Substitutions in a nanobody directed at a Corallococcus hydrolase domain

The target was a beta-lactamase hydrolase domain-containing protein from Corallococcus, with the sequence: MATERIKLGERWTVELSQPTRERVEALAAEGFRSLVNLRTSEEVGQALSPDEEGAVARQHGLQYLHMPVPPSNLGTEAARKFDEAVARLPAPTLVHCASGRRAGLLTLTQVARAEGLSGDDAVARAERLGIELNDQAKSILRQYADGEGRR

The starting nanobody, numbered sequentially along its chain, was: QVQLVESGGGLVQAGGSLRLSCAASGSSFRIYFTGWYRQAPGKERELVAAIDSNGITSYADSVKGRFTISRDNAKNTVYLQMNSLKPEDTAVYYCNFLLGREGRIFERLRDYWGKGTPVTVSS

Co-folded model of the target and the binder:
Amino acid sequence: MATERIKLGERWTVELSQPTRERVEALAAEGFRSLVNLRTSEEVGQALSPDEEGAVARQHGLQYLHMPVPPSNLGTEAARKFDEAVARLPAPTLVHCASGRRAGLLTLTQVARAEGLSGDDAVARAERLGIELNDQAKSILRQYADGEGRR
Amino acid sequence: QVQLVESGGGLVQAGGSLRLSCAASGSSFRIYFTGWYRQAPGKERELVAAIDSNGITSYADSVKGRFTISRDNAKNTVYLQMNSLKPEDTAVYYCNFLLGREGRIFERLRDYWGKGTPVTVSS
Repeated sequence: MATERIKLGERWTVELSQPTRERVEALAAEGFRSLVNLRTSEEVGQALSPDEEGAVARQHGLQYLHMPVPPSNLGTEAARKFDEAVARLPAPTLVHCASGRRAGLLTLTQVARAEGLSGDDAVARAERLGIELNDQAKSILRQYADGEGRR
Repeated sequence: QVQLVESGGGLVQAGGSLRLSCAASGSSFRIYFTGWYRQAPGKERELVAAIDSNGITSYADSVKGRFTISRDNAKNTVYLQMNSLKPEDTAVYYCNFLLGREGRIFERLRDYWGKGTPVTVSS
């Protein structure tokens, strides 16, 4: 069964699904140094809980961050917290949630700031890459990319 | 459309050797990662050996020194040389290619999996 990822420069890769145990075990061999999981512990359909995923990731030499982001909590504050949480993670980093929407949005906020993209340019980038953003997510991305120092 | 064709499995006595191959066919693609996984009955699939886009190899601890992964980029083929086989190496072996479109900094990558080739190591 084919799964997809979107590579965003040298630092970031967004998983468009949630990784299986076997995929987590392979990430270091693929060259990743860090894994970020945005799922909450209460989400259904998880092959590995966030704690189990972290154990597997660390066993295989990855730095692991569980930063739960409920979909209802997406916003510029979540983007700011994500920025802080990932600041010291070694690259390359794989970021996932359940379907890639949260991971795509939050990672794009970082790419937009790092590359100096306007909000409109960040949304255009997402569209070219095929990252699904609804109108609320596009507004969040625009707001964060156009804003300054929101810590 | 990408198809993976695996071969080289079979029955072998402990201490013996086998060489698996896996060829990727299809339209233009860039190989980002390729590896061999195995799944014993009742167990989860595990990564055995891998080679990345830069040619860096890695191995599961259980096979280090016995298995060697290599590739032929002209044929889009990856090989797994398995020496000093043990009964615990008995499994279905799957090749995996992570492929993307050539030439872009931002690219979509997709996993492709072979159908699996059985390896049985008798004691």

Target and binder were modeled together, and all structures and binding outcomes below are predictions, not measurements.

The first design introduced F106M into CDR3 of the binder, where Phe106 had rested against target Leu8, Arg125 and Leu129. Predicted affinity rose, and this became the working design. Met106 made no persistent contact with the target, but its neighbor Glu107 gained packing against target Lys7. Removing the rigid ring may have let the loop settle more comfortably.

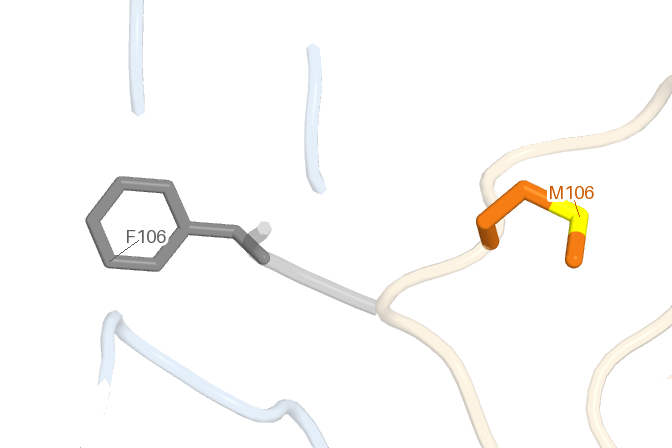
F106M, with the old side chain in gray and the new in orange; target residues, blue in the close-ups, are too distant to appear here. Throughout, dashed lines are the polar contacts of just the one model drawn; the text goes by what most predictions agree on, which may be fewer bonds.

The second design shortened that neighbor with E107D. Binder Glu107 had formed a main-chain hydrogen bond with target Lys7 and packed against Lys7 and Leu129. The substitution was computed to be favorable and was kept. The binder shifted, so that the backbone of Asp107 paired with target Arg5 and that of Leu109 with target Thr3. Binder Tyr37 and Leu47 gained hydrogen bonds to target Glu22 and Glu25, respectively, which perhaps outweighed the lost salt bridge between binder Arg108 and target Glu4.

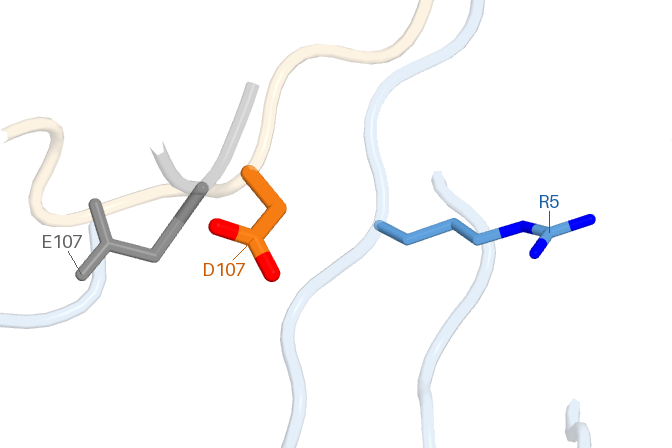
E107D beside target Arg5, with the earlier binder superimposed on the new pose.

The third design combined R104G, D107E and L109Y. Binder Arg104 had no lasting partner, Asp107 was paired with target Arg5, and Leu109 lay against Arg5 while bonding to Thr3. Together the substitutions were predicted to stabilize the complex greatly, and all three joined Met106 in the working design. The binder moved again and recovered its original backbone pairing, Glu107 with target Lys7 and Tyr109 with target Arg5. The tyrosine packed against both Arg5 and Thr13, while binder Arg45 gained a salt bridge to target Glu22 and Leu98 met target Glu30. A broad ring plausibly covered the target's strands better than leucine, although this design alone could not apportion the credit.

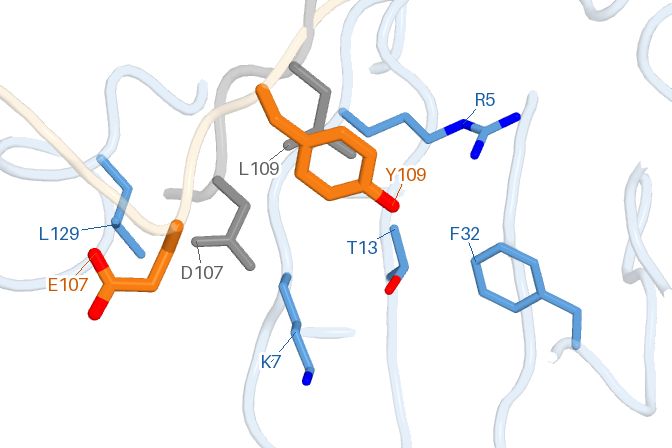
L109Y and D107E among target Arg5, Lys7, Thr13, Phe32 and Leu129.

Next, L98T altered the CDR3 leucine that leaned on target Glu30. Predicted affinity fell sharply, and the substitution was discarded. The binder could not be placed reliably on the target, so no new contacts could be assigned. Threonine is shorter and more polar than leucine and may have left this site underfilled.

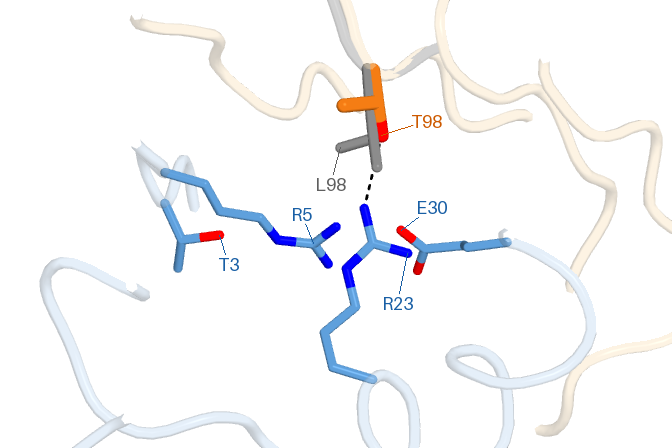
L98T near target Thr3, Arg5, Arg23 and Glu30.

The fifth design brought together S58K, R108E and D111E. Binder Ser58 had only grazed target Ala29. Arg108 had formed a salt bridge with target Glu4, packed against Ile6 and hydrogen-bonded to the backbone of Leu129 and Gly130. Binder Asp111 had lain against target Ala2, bonded to Thr3 and formed a salt bridge with Arg23. The combination was computed to be strongly unfavorable and was not retained. No dependable binding mode emerged. Reversing the charge at position 108 would have set one acid against another, though the other substitutions may also have contributed.

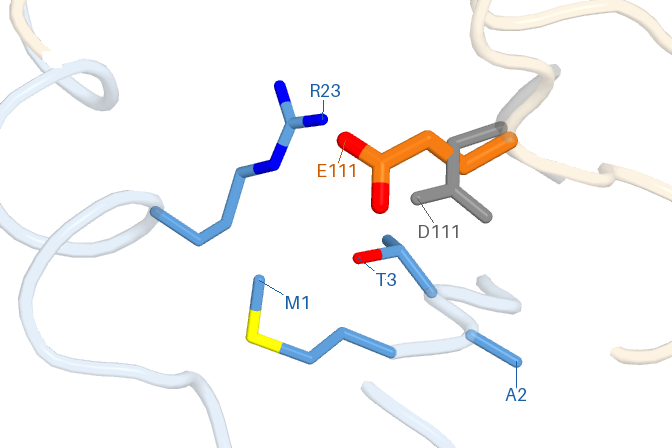
D111E superimposed on the earlier pose, with target Met1, Ala2, Thr3 and Arg23.

R108V then changed only the arginine that linked target Glu4 and Ile6 with the Leu129 and Gly130 backbone. Predicted affinity was much lower, so Arg108 stayed. The variant's position on the target was uncertain. Valine has neither the reach nor the charged, hydrogen-bond-donating tip of arginine, which suggested that losing these was costly even without a charge reversal.

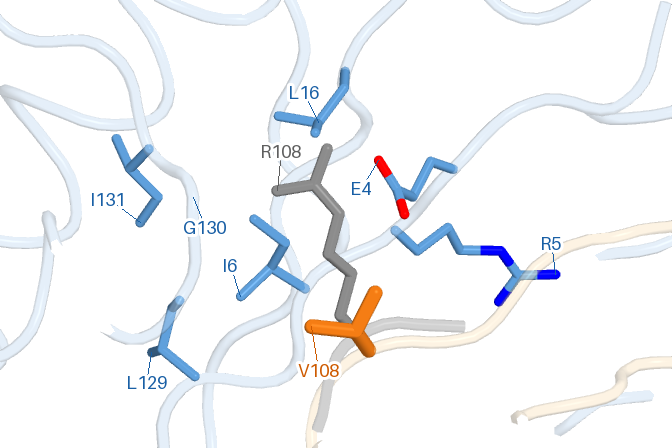
R108V with target residues including Glu4, Ile6, Leu129 and Gly130.

The seventh design carried D52V, E107V and Y109Q. In CDR2, Asp52 had touched target Glu30, while binder Glu107 had packed against target Leu129, and Tyr109 against target Arg5 and Thr13. The set was predicted to destabilize the complex markedly and was dropped. Val52 still touched Glu30 and both CDR3 positions kept their backbone bonds, but Val107 no longer reached Leu129 and Gln109 missed Thr13. Binder Leu98 and Arg108 also lost packing. Backbone pairing apparently needed support from side chains, although no single substitution could be blamed.

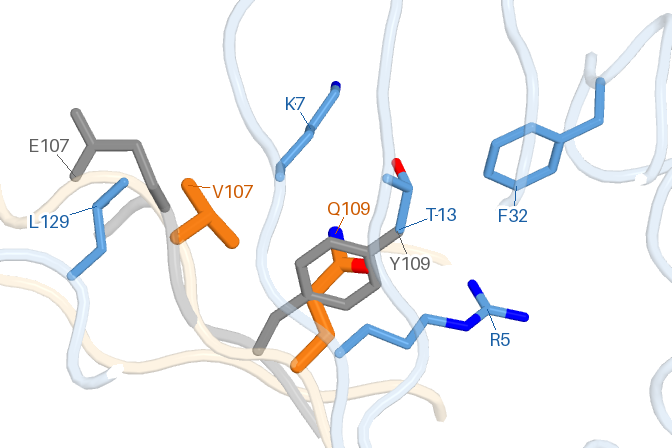
Y109Q and E107V with target Arg5, Lys7, Thr13, Phe32 and Leu129.

The eighth design comprised R30I, N96R and L98I. Binder Arg30, in CDR1, had sat near the similarly charged target Lys7, Asn96 had hydrogen-bonded to target Arg23, and Leu98 had contacted target Glu30. Predicted affinity was essentially unchanged, and the working design stood. In a shifted pose, neither isoleucine held a consistent contact, and Arg96 packed against target Glu30 while approaching the positive charge of target Arg5. Binder Tyr37 and Arg45 gained contact with target Ala29 as Phe33 lost it. One repulsion seemed to have replaced another, with gains and losses roughly balancing.

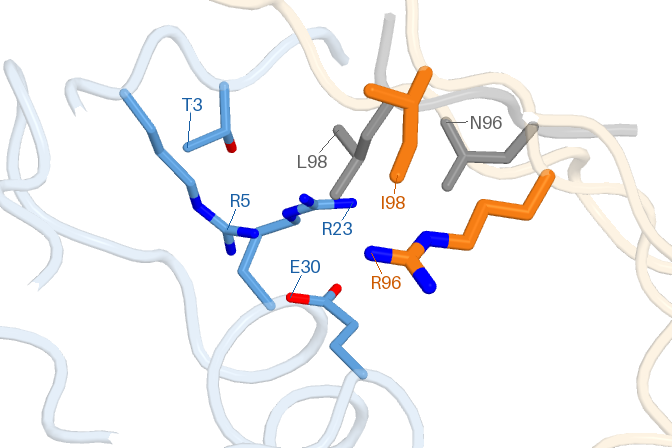
N96R and L98I near target Thr3, Arg5, Arg23 and Glu30.

Y109N exchanged the binder tyrosine lying across target Arg5 and Thr13 for asparagine. This was computed to be highly unfavorable, and the tyrosine was retained. The complex had no well-defined arrangement, but a small amide was probably unable to replace the packing surface of the ring.

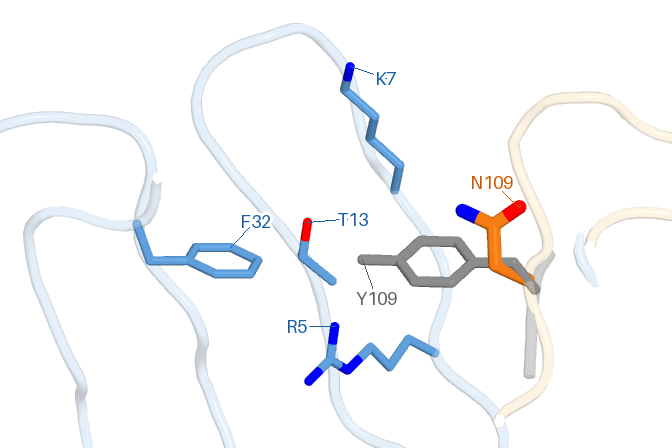
Y109N with target Arg5, Lys7, Thr13 and Phe32.

The tenth design, Y109L, returned the starting leucine to the same site over target Arg5 and Thr13. Predicted affinity fell steeply, and the reversion was rejected. Leu109 preserved the backbone bond to Arg5 but packed against target Lys7 instead, and binder Asn96 lost its hydrogen bond to target Arg23. Hydrophobicity alone therefore seemed insufficient. By isolating position 109, this design also implied that tyrosine had supplied much of the third design's gain.

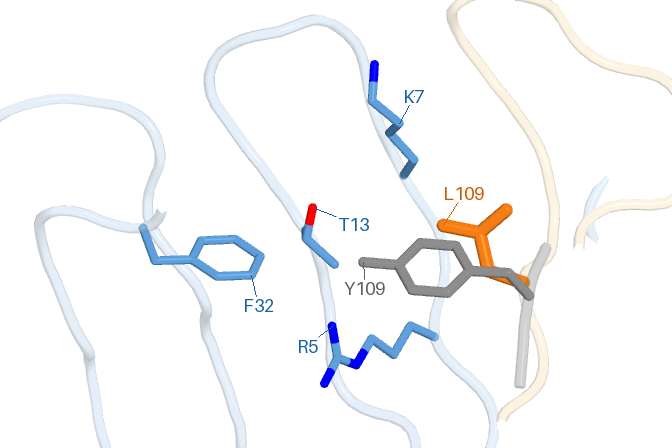
Y109L beside target Arg5, Lys7, Thr13 and Phe32.

D111Q put a longer, neutral amide in place of the binder aspartate that bonded to target Thr3 and paired with Arg23. It was predicted to destabilize the complex severely and was set aside. No trustworthy pose was obtained. Loss of the charge complementing Arg23 was a likely cause, and the extra length may also have fitted poorly.

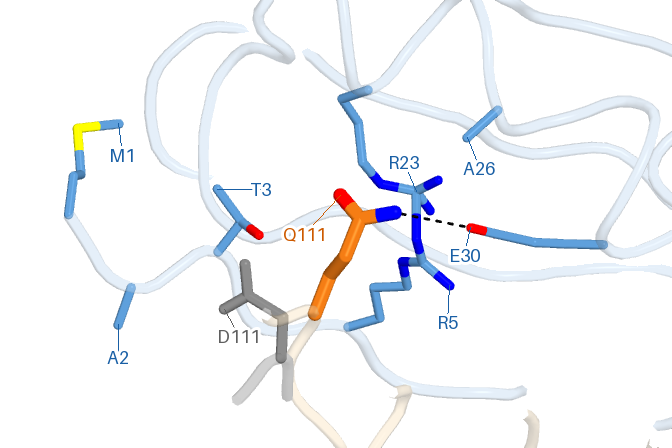
D111Q with target residues including Ala2, Thr3, Arg5 and Arg23.

D111L placed a hydrophobic side chain at the same position, next to target Ala2, Thr3 and Arg23. Predicted affinity was far lower than that of the working design, which kept Asp111. Leu111 retained only the main-chain bond with Thr3, and binder Tyr112 now touched Ala2. That contact apparently could not make up for the aspartate's salt bridge and additional hydrogen bond.

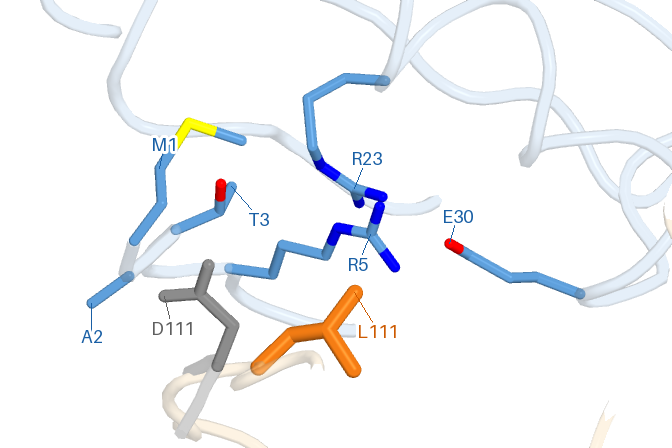
D111L near target Met1, Ala2, Thr3, Arg5, Arg23 and Glu30.

The thirteenth design joined G104R, Y109L and D111G. Binder Gly104 had no regular contact, whereas Tyr109 had covered target Arg5 and Thr13, and Asp111 had engaged target Ala2, Thr3 and Arg23. The combination was computed to be very unfavorable and was not adopted. Arg104 found no stable partner, Leu109 again packed against target Lys7, and Gly111 kept just its backbone bond to Thr3. The losses at 109 and 111 resembled those of the single substitutions and probably explained the result.

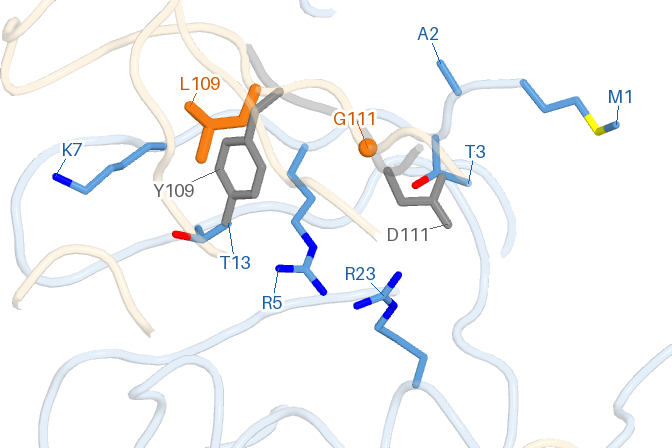
Y109L and D111G with target residues including Thr3, Arg5, Lys7, Thr13 and Arg23.

L98A trimmed the binder leucine beside target Glu30 to a methyl group. Predicted affinity fell substantially, and leucine remained. Ala98 made no sustained contact, binder Arg45 lost its salt bridge to target Glu22, and Asp111 lost a hydrogen bond to target Thr3. As with threonine, the result suggested that nonpolar bulk here helped to seat the surrounding interface.

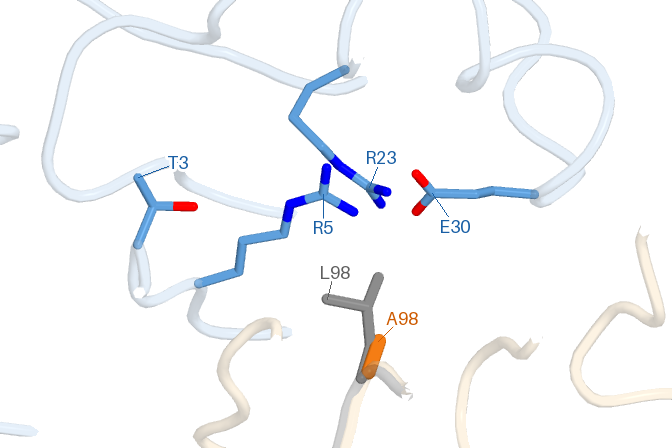
L98A with target Thr3, Arg5, Arg23 and Glu30.

A50L enlarged a CDR2 alanine that had only brushed target Ala29. It was predicted to destabilize the complex greatly and was not carried forward. Leu50 packed against target Ala29 and Glu30, but binder Phe33 and Asp52 lost their respective contacts with those residues. Binder Ile105 gained a backbone bond to target Gly9, and Met106 reached target Leu8 and Arg125. The leucine may have crowded its neighbors, although these mixed changes did not readily explain so large a loss.

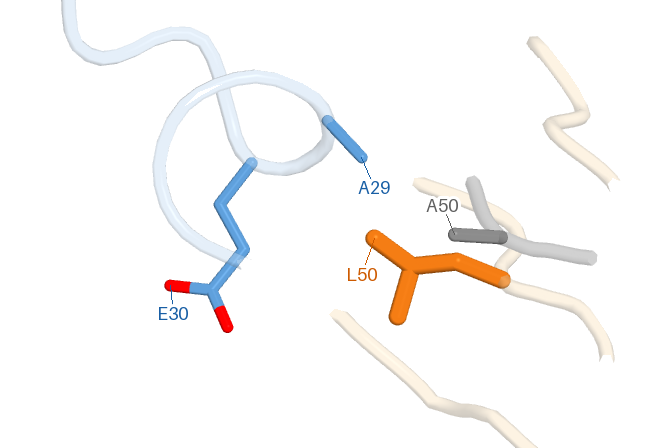
A50L against target Ala29 and Glu30.

The best design overall was therefore the third, whose predicted affinity was far higher than that of the starting nanobody. With position 107 restored to glutamate, it differed from the start by R104G, F106M and L109Y: QVQLVESGGGLVQAGGSLRLSCAASGSSFRIYFTGWYRQAPGKERELVAAIDSNGITSYADSVKGRFTISRDNAKNTVYLQMNSLKPEDTAVYYCNFLLGREGGIMERYRDYWGKGTPVTVSS

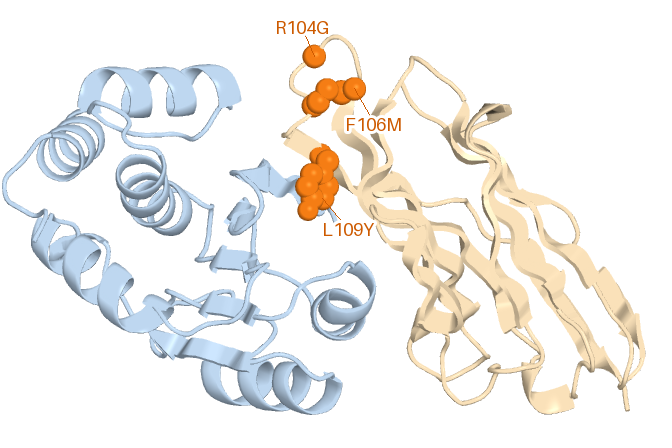
The final complex, with the target in pale blue, the binder in pale orange and the side chains that differ from the start as orange spheres.

Taken together, the predictions favored a binder whose CDR3 backbone, at positions 107, 109 and 111, paired with target Lys7, Arg5 and Thr3. Along this strand they favored arginine at 108 to reach target Glu4 and the Leu129 and Gly130 backbone, tyrosine at 109 to cover target Arg5 and Thr13, and aspartate at 111 to meet target Arg23. Against the target helix they favored a bulky aliphatic residue at binder position 98, accompanied by contacts from Phe33, Arg45, Leu47, Asp52 and Asn96. Positions 104 and 106 needed no direct contact, and methionine was preferred to phenylalanine at 106. The predictions argued against removing the charge at 108 or 111, replacing the ring at 109 with leucine or an amide, shrinking Leu98, or enlarging Ala50 to leucine.